Biochemist: The target is holo-[acyl-carrier-protein] synthase from Clostridium acetobutylicum, and both chains are numbered sequentially.

Target: MIKGVGVDIIEINRVKNAIDRNYKFIEKLFSRREIAYIKAEKTKAQYIAGRFSAKEAVSKALGTGFRGFSFKNIEIHKDDLGKPIVVLNGGARAIAEGYGKYQVQLSISHDREKAIAYAVLEVF

Starting nanobody: QVQLVESGGGSVQAGGSLRLSCAASGYTVLDRNNGWFRQAPGKEREGVAALLSPLLRTYYADSVKGRFTVSLDNAKNTVYLQMNSLKPEDTALYYCAATDASVMGLLNPGSYDYWGQGTQVTVSA

Co-folded model of the target and the binder:
Amino acid sequence: MIKGVGVDIIEINRVKNAIDRNYKFIEKLFSRREIAYIKAEKTKAQYIAGRFSAKEAVSKALGTGFRGFSFKNIEIHKDDLGKPIVVLNGGARAIAEGYGKYQVQLSISHDREKAIAYAVLEVF
Amino acid sequence: QVQLVESGGGSVQAGGSLRLSCAASGYTVLDRNNGWFRQAPGKEREGVAALLSPLLRTYYADSVKGRFTVSLDNAKNTVYLQMNSLKPEDTALYYCAATDASVMGLLNPGSYDYWGQGTQVTVSA
Repeated sequence: MIKGVGVDIIEINRVKNAIDRNYKFIEKLFSRREIAYIKAEKTKAQYIAGRFSAKEAVSKALGTGFRGFSFKNIEIHKDDLGKPIVVLNGGARAIAEGYGKYQVQLSISHDREKAIAYAVLEVF
Repeated sequence: QVQLVESGGGSVQAGGSLRLSCAASGYTVLDRNNGWFRQAPGKEREGVAALLSPLLRTYYADSVKGRFTVSLDNAKNTVYLQMNSLKPEDTALYYCAATDASVMGLLNPGSYDYWGQGTQVTVSA
């Protein structure tokens, strides 16, 4: 059954300004694996905006927001086809596992100005 | 040396408003995460509101959502907490805090490295 849903939207320019000010901020929000994905991307601001929105959307789908865990505890990886996959660690995983056997579905989209992410927490 | 100085506390009747200020020195408010915390007598310090820098996303405790607004003024290097529709249960000593990292979330006092001395807010019925 669907336990929760979350959506988040962010202006890509907000991320661009953050990058221009101090690119190292990504080290506080993203794991080493996620930073490797960012480094490989041609359009870094758009990519980061999508992944940041994804973490926010997942946190909302968990029903708690960022309470008892950090942004790094929600990782956005890729499968063999390049599809984004949610991996929960630490306190985020503990919350999801507290509901039972779970799966998080994620979709990310953007235009020239904004990125949006939509997350669905399923519990079995 | 990081230094945080709160001001703007005081007494107000229920339903009133106050604006707290946190003047920061030794860092730029856009470069670190900033939070507001409060502690009522006999209770543990709790998170009220936080800003995730440099993206400026805001986070609130459920008890204050819709009534309180956190913001900053980069030119003045100051963080603000606008408190509207105040209730007696908002009575507490209010602290601002700053951190480079968050392990347990932005509203967790244990995530913060630097603290002000606090400003008292008293809300009468």

Structural biologist: Every structure and binding effect discussed here is computed, not measured.

Biochemist: The first round is S102A in the binder's CDR3, where the serine only grazes target S70. What happens?

Structural biologist: The modelled interface improves, and S102A enters the parent sequence. Alanine rests against target K28 and makes a backbone-to-backbone hydrogen bond with target F71, while binder D100 loses its backbone hydrogen bond to K28. The gain probably reflects how the loop settles beside F71.

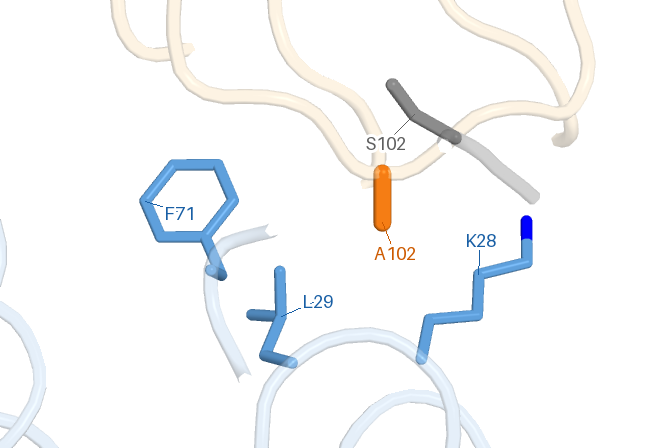
S102A beside target K28, L29 and F71, with the old side chain gray, the new one orange and target residues blue. Dashes in these pictures mark polar contacts in a single prediction; only those that persist from model to model count as bonds in the text.

Biochemist: What about L30Q/L107E? Binder L30, in CDR1, leans on target R21, and L107, in CDR3, has no consistent partner.

Structural biologist: The modelled interface deteriorates sharply. Glutamine still meets R21 and glutamate just brushes target F66, but binder L52 loses target F52 and F71, and binder R57 loses its salt bridge to target E56. The disturbance reaches CDR2, and neither substitution can be singled out.

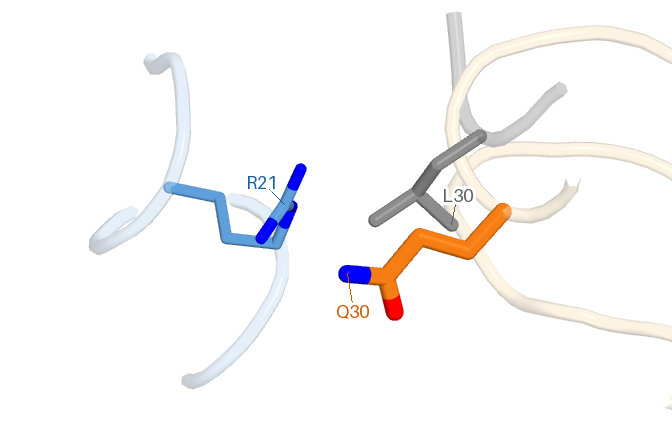
L30Q shown with target R21.

Biochemist: Y59F removes a hydroxyl in CDR2. The tyrosine lies against target E56 and hydrogen-bonds to it.

Structural biologist: That brings a large deterioration of the modelled interface. Phenylalanine hardly reaches E56, and binder L55 loses target F25. The hydroxyl seems to anchor the ring to the carboxylate, helping to position the neighbouring loop.

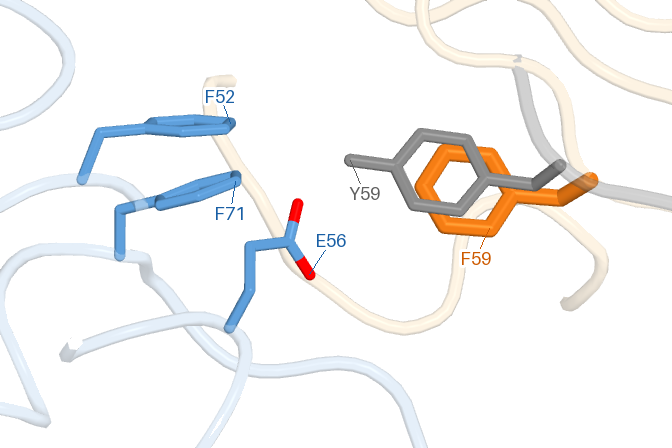
Y59F near target F52, E56 and F71.

Biochemist: And L52K, also in CDR2? This leucine sits against the target's F52 and F71 rings.

Structural biologist: Again the modelled interface deteriorates badly. Lysine touches target E56 and F71 but leaves F52. Binder R57 loses both F52 and its E56 salt bridge, and binder L55 trades target F25 for I10. A charged group is probably costly in this aromatic patch.

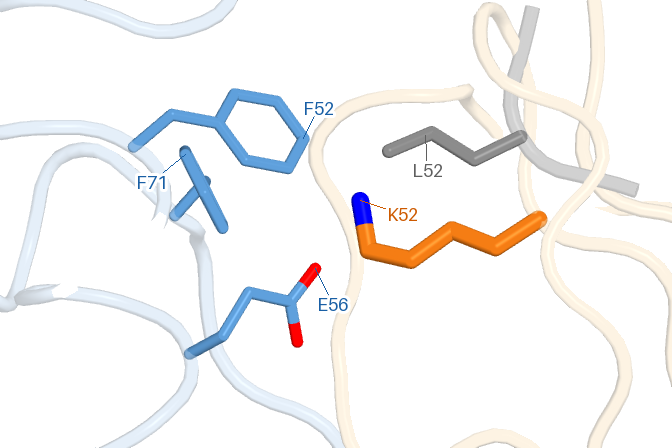
L52K among target F52, E56 and F71.

Biochemist: Next is A101P/A102G in CDR3. Binder A101 makes no lasting contact, while A102 touches target K28 and bonds to the F71 backbone.

Structural biologist: With this pair the modelled interface improves, so both join the parent sequence. Proline takes over the K28 contact, and glycine keeps the F71 bond. Binder M104 gains target S70, and binder G110 and S111 hydrogen-bond to target R67 and G68 respectively, although binder L30 leaves R21. A stiff proline beside a flexible glycine may shape the loop favorably, but their contributions cannot be separated.

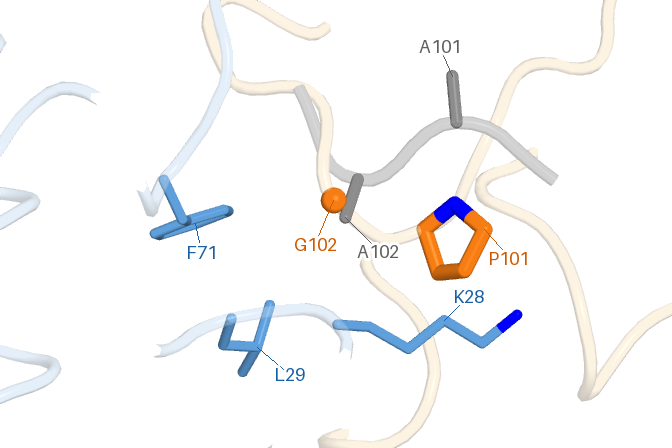
A101P/A102G with target K28, L29 and F71.

Biochemist: How does Y59R/M104F fare? Binder Y59 bonds to target E56. Binder M104, in CDR3, nestles among target K55, E56, S59, F69, S70, F71 and I74, with a backbone bond to F69.

Structural biologist: The modelled interface deteriorates. Arginine forms a salt bridge with E56 and phenylalanine keeps the methionine's partners, yet binder L52 loses target F52 and F71, and binder L55 loses F25. Either substitution might displace CDR2 enough to outweigh the charge pair.

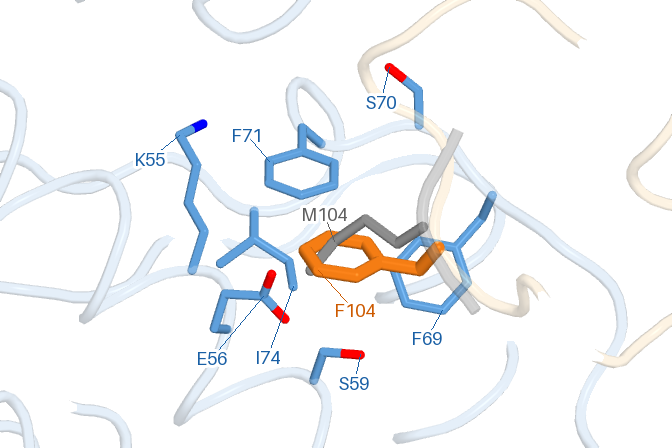
M104F surrounded by target K55, E56, S59, F69, S70, F71 and I74.

Biochemist: L52W puts a larger hydrophobic residue where the leucine meets target F52 and F71. What follows?

Structural biologist: A deterioration of the modelled interface. Tryptophan keeps both rings and adds target L29, but binder L55 shifts from target F25 to I10, and binder L56 and G110 lose backbone hydrogen bonds to target R14 and R67. Its bulk probably pushes neighbours out of place.

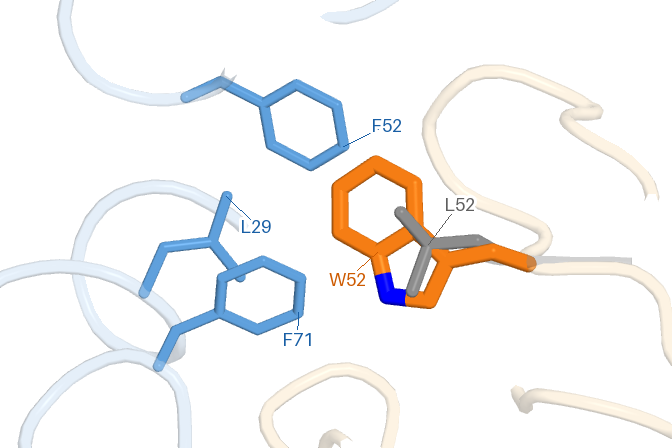
L52W with target L29, F52 and F71.

Biochemist: Now R57I/G102V. Binder R57, in CDR2, forms salt bridges with target D8 and E56, bonds to the I9 backbone and touches F52, though it lies near positively charged K60. Binder G102 bonds to target F71.

Structural biologist: Here the modelled interface deteriorates severely. Isoleucine exchanges the polar bonds for contacts with target I10 and R14, keeping F52. Valine retains the F71 bond but takes target K28 from binder P101. Its branched side chain may crowd the loop, though the change at 57 could contribute.

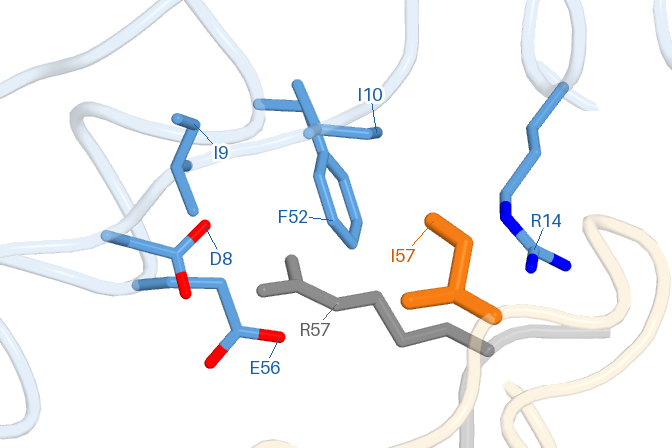
R57I near target D8, I9, I10, R14, F52 and E56.

Biochemist: G102I/N108R/G110D is all in CDR3. Binder G102 bonds to target F71, N108 touches target G65 and bonds to the F66 backbone, and G110 bonds to target R67.

Structural biologist: The modelled interface deteriorates greatly. Isoleucine reaches target K28 but loses the F71 bond. Arginine keeps the F66 bond and lies against F66 and R67, whereas aspartate finds no stable partner. Replacing both glycines may strain the loop, without any one substitution being clearly responsible.

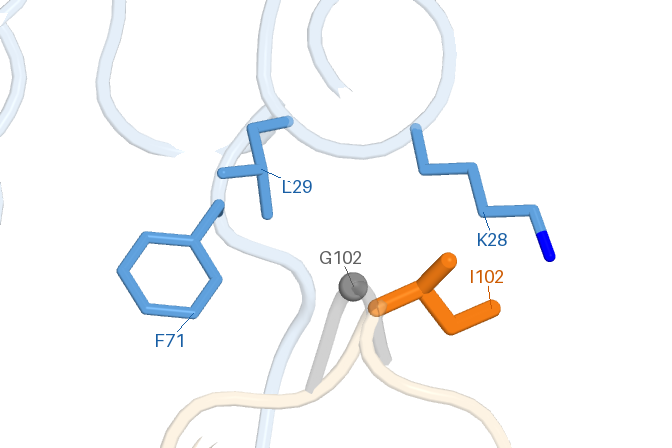
G102I beside target K28, L29 and F71.

Biochemist: What of L56I/P101Y? Binder L56, in CDR2, makes a backbone hydrogen bond to target R14, and P101 rests on target K28.

Structural biologist: The deterioration of the modelled interface is large, and the binder shifts on the target. Isoleucine only skims R14, and tyrosine has no settled contact. Binder L30 and D31 engage target R21, but binder G102 loses its F71 bond and M104 loses target K55. Either substitution could be unseating the loops.

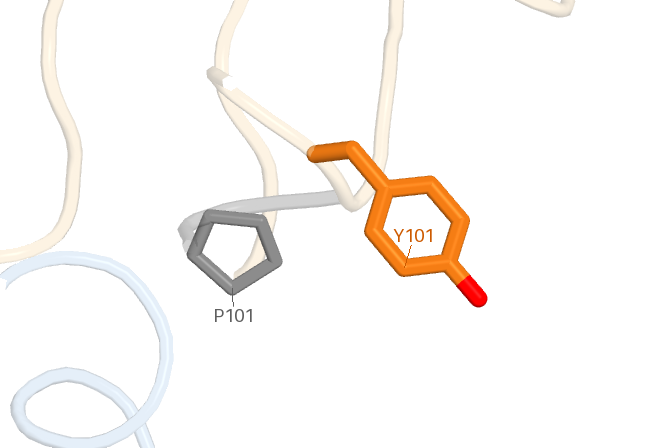
P101Y with the old binder overlaid on the new pose and no target residue close enough to draw.

Biochemist: Then R57K/G102S/N108G. Binder R57 has its salt bridges to target D8 and E56, plus I9 and F52. Binder G102 bonds to target F71, and N108 meets target G65 and F66.

Structural biologist: The modelled interface improves, and all three are carried forward. Lysine lies against target I10, R14 and F52 without the salt bridges, serine keeps the F71 bond, and glycine 108 has no regular contact. Binder P54 gains target K28 and L29, and binder L55 also gains L29. That snugger CDR2 fit may outweigh lost contacts, including binder G110's bond to target R67. Isoleucine at 57 reaches the same partners as lysine, so those alone cannot explain the result.

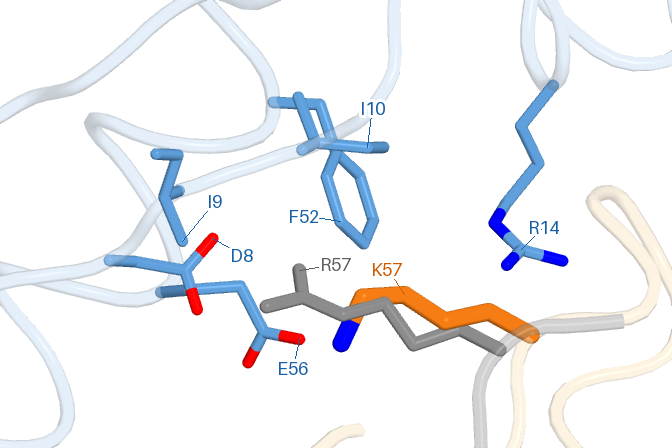
R57K with target D8, I9, I10, R14, F52 and E56.

Biochemist: L52N swaps the leucine against target F52 and F71 for a polar residue of similar size.

Structural biologist: The modelled interface deteriorates steeply. Asparagine leaves both rings and only grazes target F25, while binder P54 and L55 lose target L29. New salt bridges from binder D31, K57 and D100 do not compensate, suggesting that the hydrophobic fit matters more.

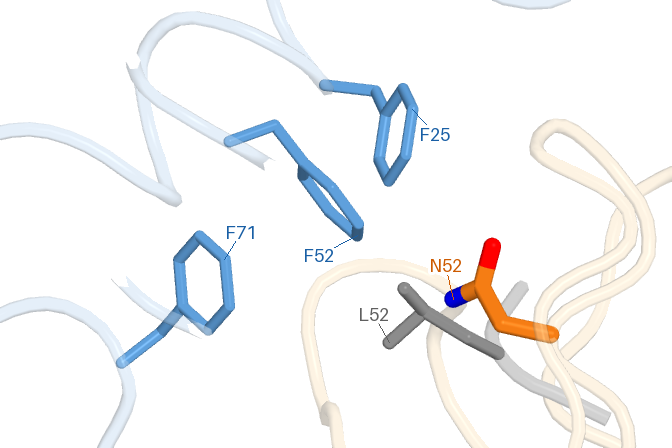
L52N near target F25, F52 and F71.

Biochemist: How about K57S/Y59L/S111R? Binder K57 touches target I10, R14 and F52, Y59 bonds to target E56, and S111, in CDR3, bonds to the target's G68 backbone.

Structural biologist: The modelled interface deteriorates drastically. The binder cannot be placed reliably, so there are no new contacts to interpret. Losing the tyrosine hydroxyl is a plausible contributor, given Y59F, but the other substitutions may matter too.

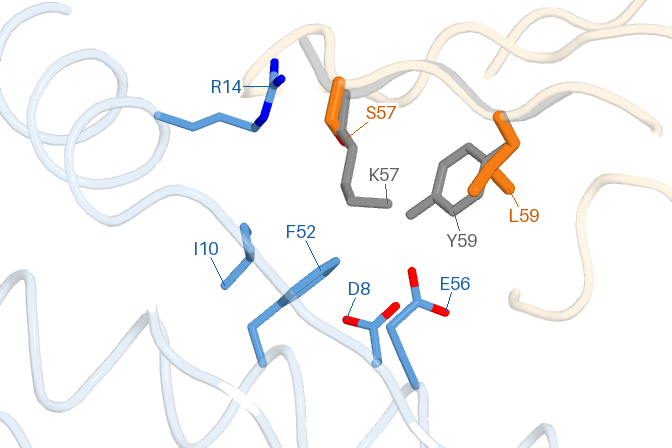
K57S/Y59L overlaid on the earlier design's pose, with target D8, I10, R14, F52 and E56.

Biochemist: And S102I by itself? The serine's backbone bonds to target F71.

Structural biologist: It makes the modelled interface deteriorate heavily. Isoleucine keeps that bond and touches target K28, but binder P54 loses K28 and L29, and binder L55 loses L29. Bulk at 102 seems to interfere with CDR2, which fits the earlier rounds containing valine or isoleucine there.

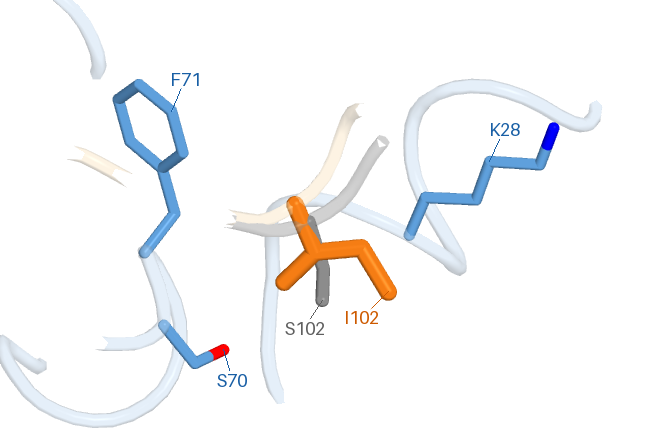
S102I beside target K28, S70 and F71.

Biochemist: Consider L52M/K57R/P101L. Binder L52 touches target F52 and F71, K57 touches target I10, R14 and F52, and P101 touches target K28.

Structural biologist: The modelled interface deteriorates. Methionine keeps both rings and adds target L29, arginine restores the salt bridges to target D8 and E56, and leucine keeps K28. However, binder P54 again loses K28 and L29, and L55 loses L29. That loss may be decisive, though it cannot be assigned to one substitution.

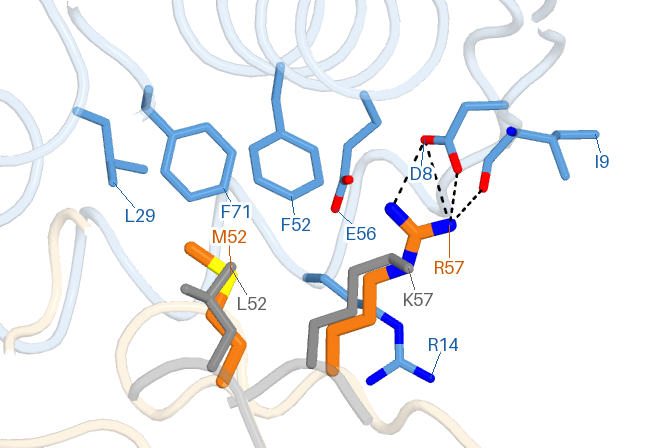
L52M/K57R with target D8, I9, R14, L29, F52, E56 and F71.

Biochemist: What happens with L56P/K57S/V103I? Binder L56 bonds to target R14 and touches R21, K57 meets target I10, R14 and F52, and V103, in CDR3, skims target G68 through F71.

Structural biologist: The modelled interface deteriorates dramatically, and no trustworthy placement emerges. Proline could distort CDR2, and serine may be too short at 57, but no contacts are available to test either idea.

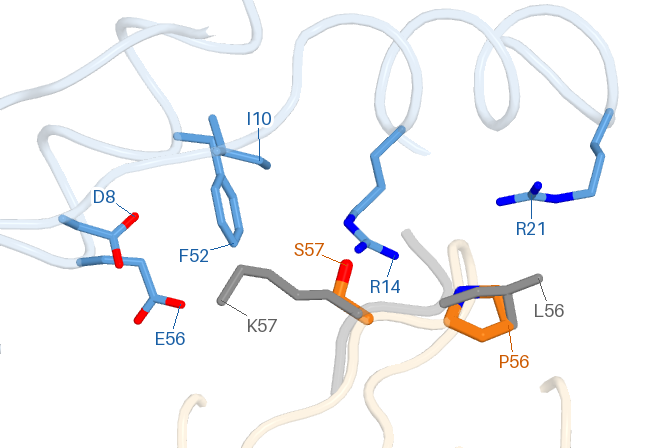
L56P/K57S overlaid on the earlier design's pose, with target D8, I10, R14, R21, F52 and E56.

Biochemist: Which design comes out best overall?

Structural biologist: The one from round eleven, whose interface is confidently predicted and greatly improved over the start. It carries R57K/A101P/N108G, with position 102 back at serine.

Best nanobody: QVQLVESGGGSVQAGGSLRLSCAASGYTVLDRNNGWFRQAPGKEREGVAALLSPLLKTYYADSVKGRFTVSLDNAKNTVYLQMNSLKPEDTALYYCAATDPSVMGLLGPGSYDYWGQGTQVTVSA

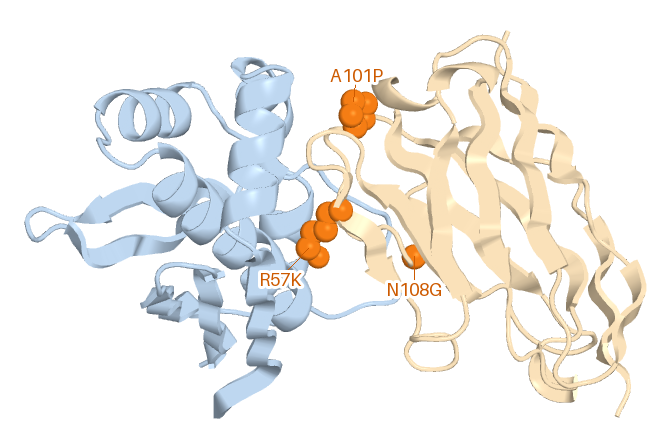
The final complex, with the target pale blue, the binder pale orange and side chains that differ from the start as orange spheres.

Biochemist: So what does this target want from a binder?

Structural biologist: The predictions favor a closely fitted hydrophobic CDR2, with binder L52 against target F52 and F71, and binder P54 and L55 covering target F25 and L29. Binder L56 supplies a backbone bond to target R14, K57 lays a long side chain along target I10, R14 and F52, and Y59 offers its hydroxyl to target E56.

In CDR3, they favor proline at 101 against target K28 and a small residue at 102 whose backbone bonds to target F71. Binder M104 fills the site around target K55, S59, F69 and I74, and S111 bonds to target G68, although positions 101, 104 and 111 only ever change alongside others.

They disfavor charged, polar or oversized residues at 52, losing the hydroxyl at 59, and bulky branched residues at 102. Added salt bridges do not appear to repay a disturbed hydrophobic fit.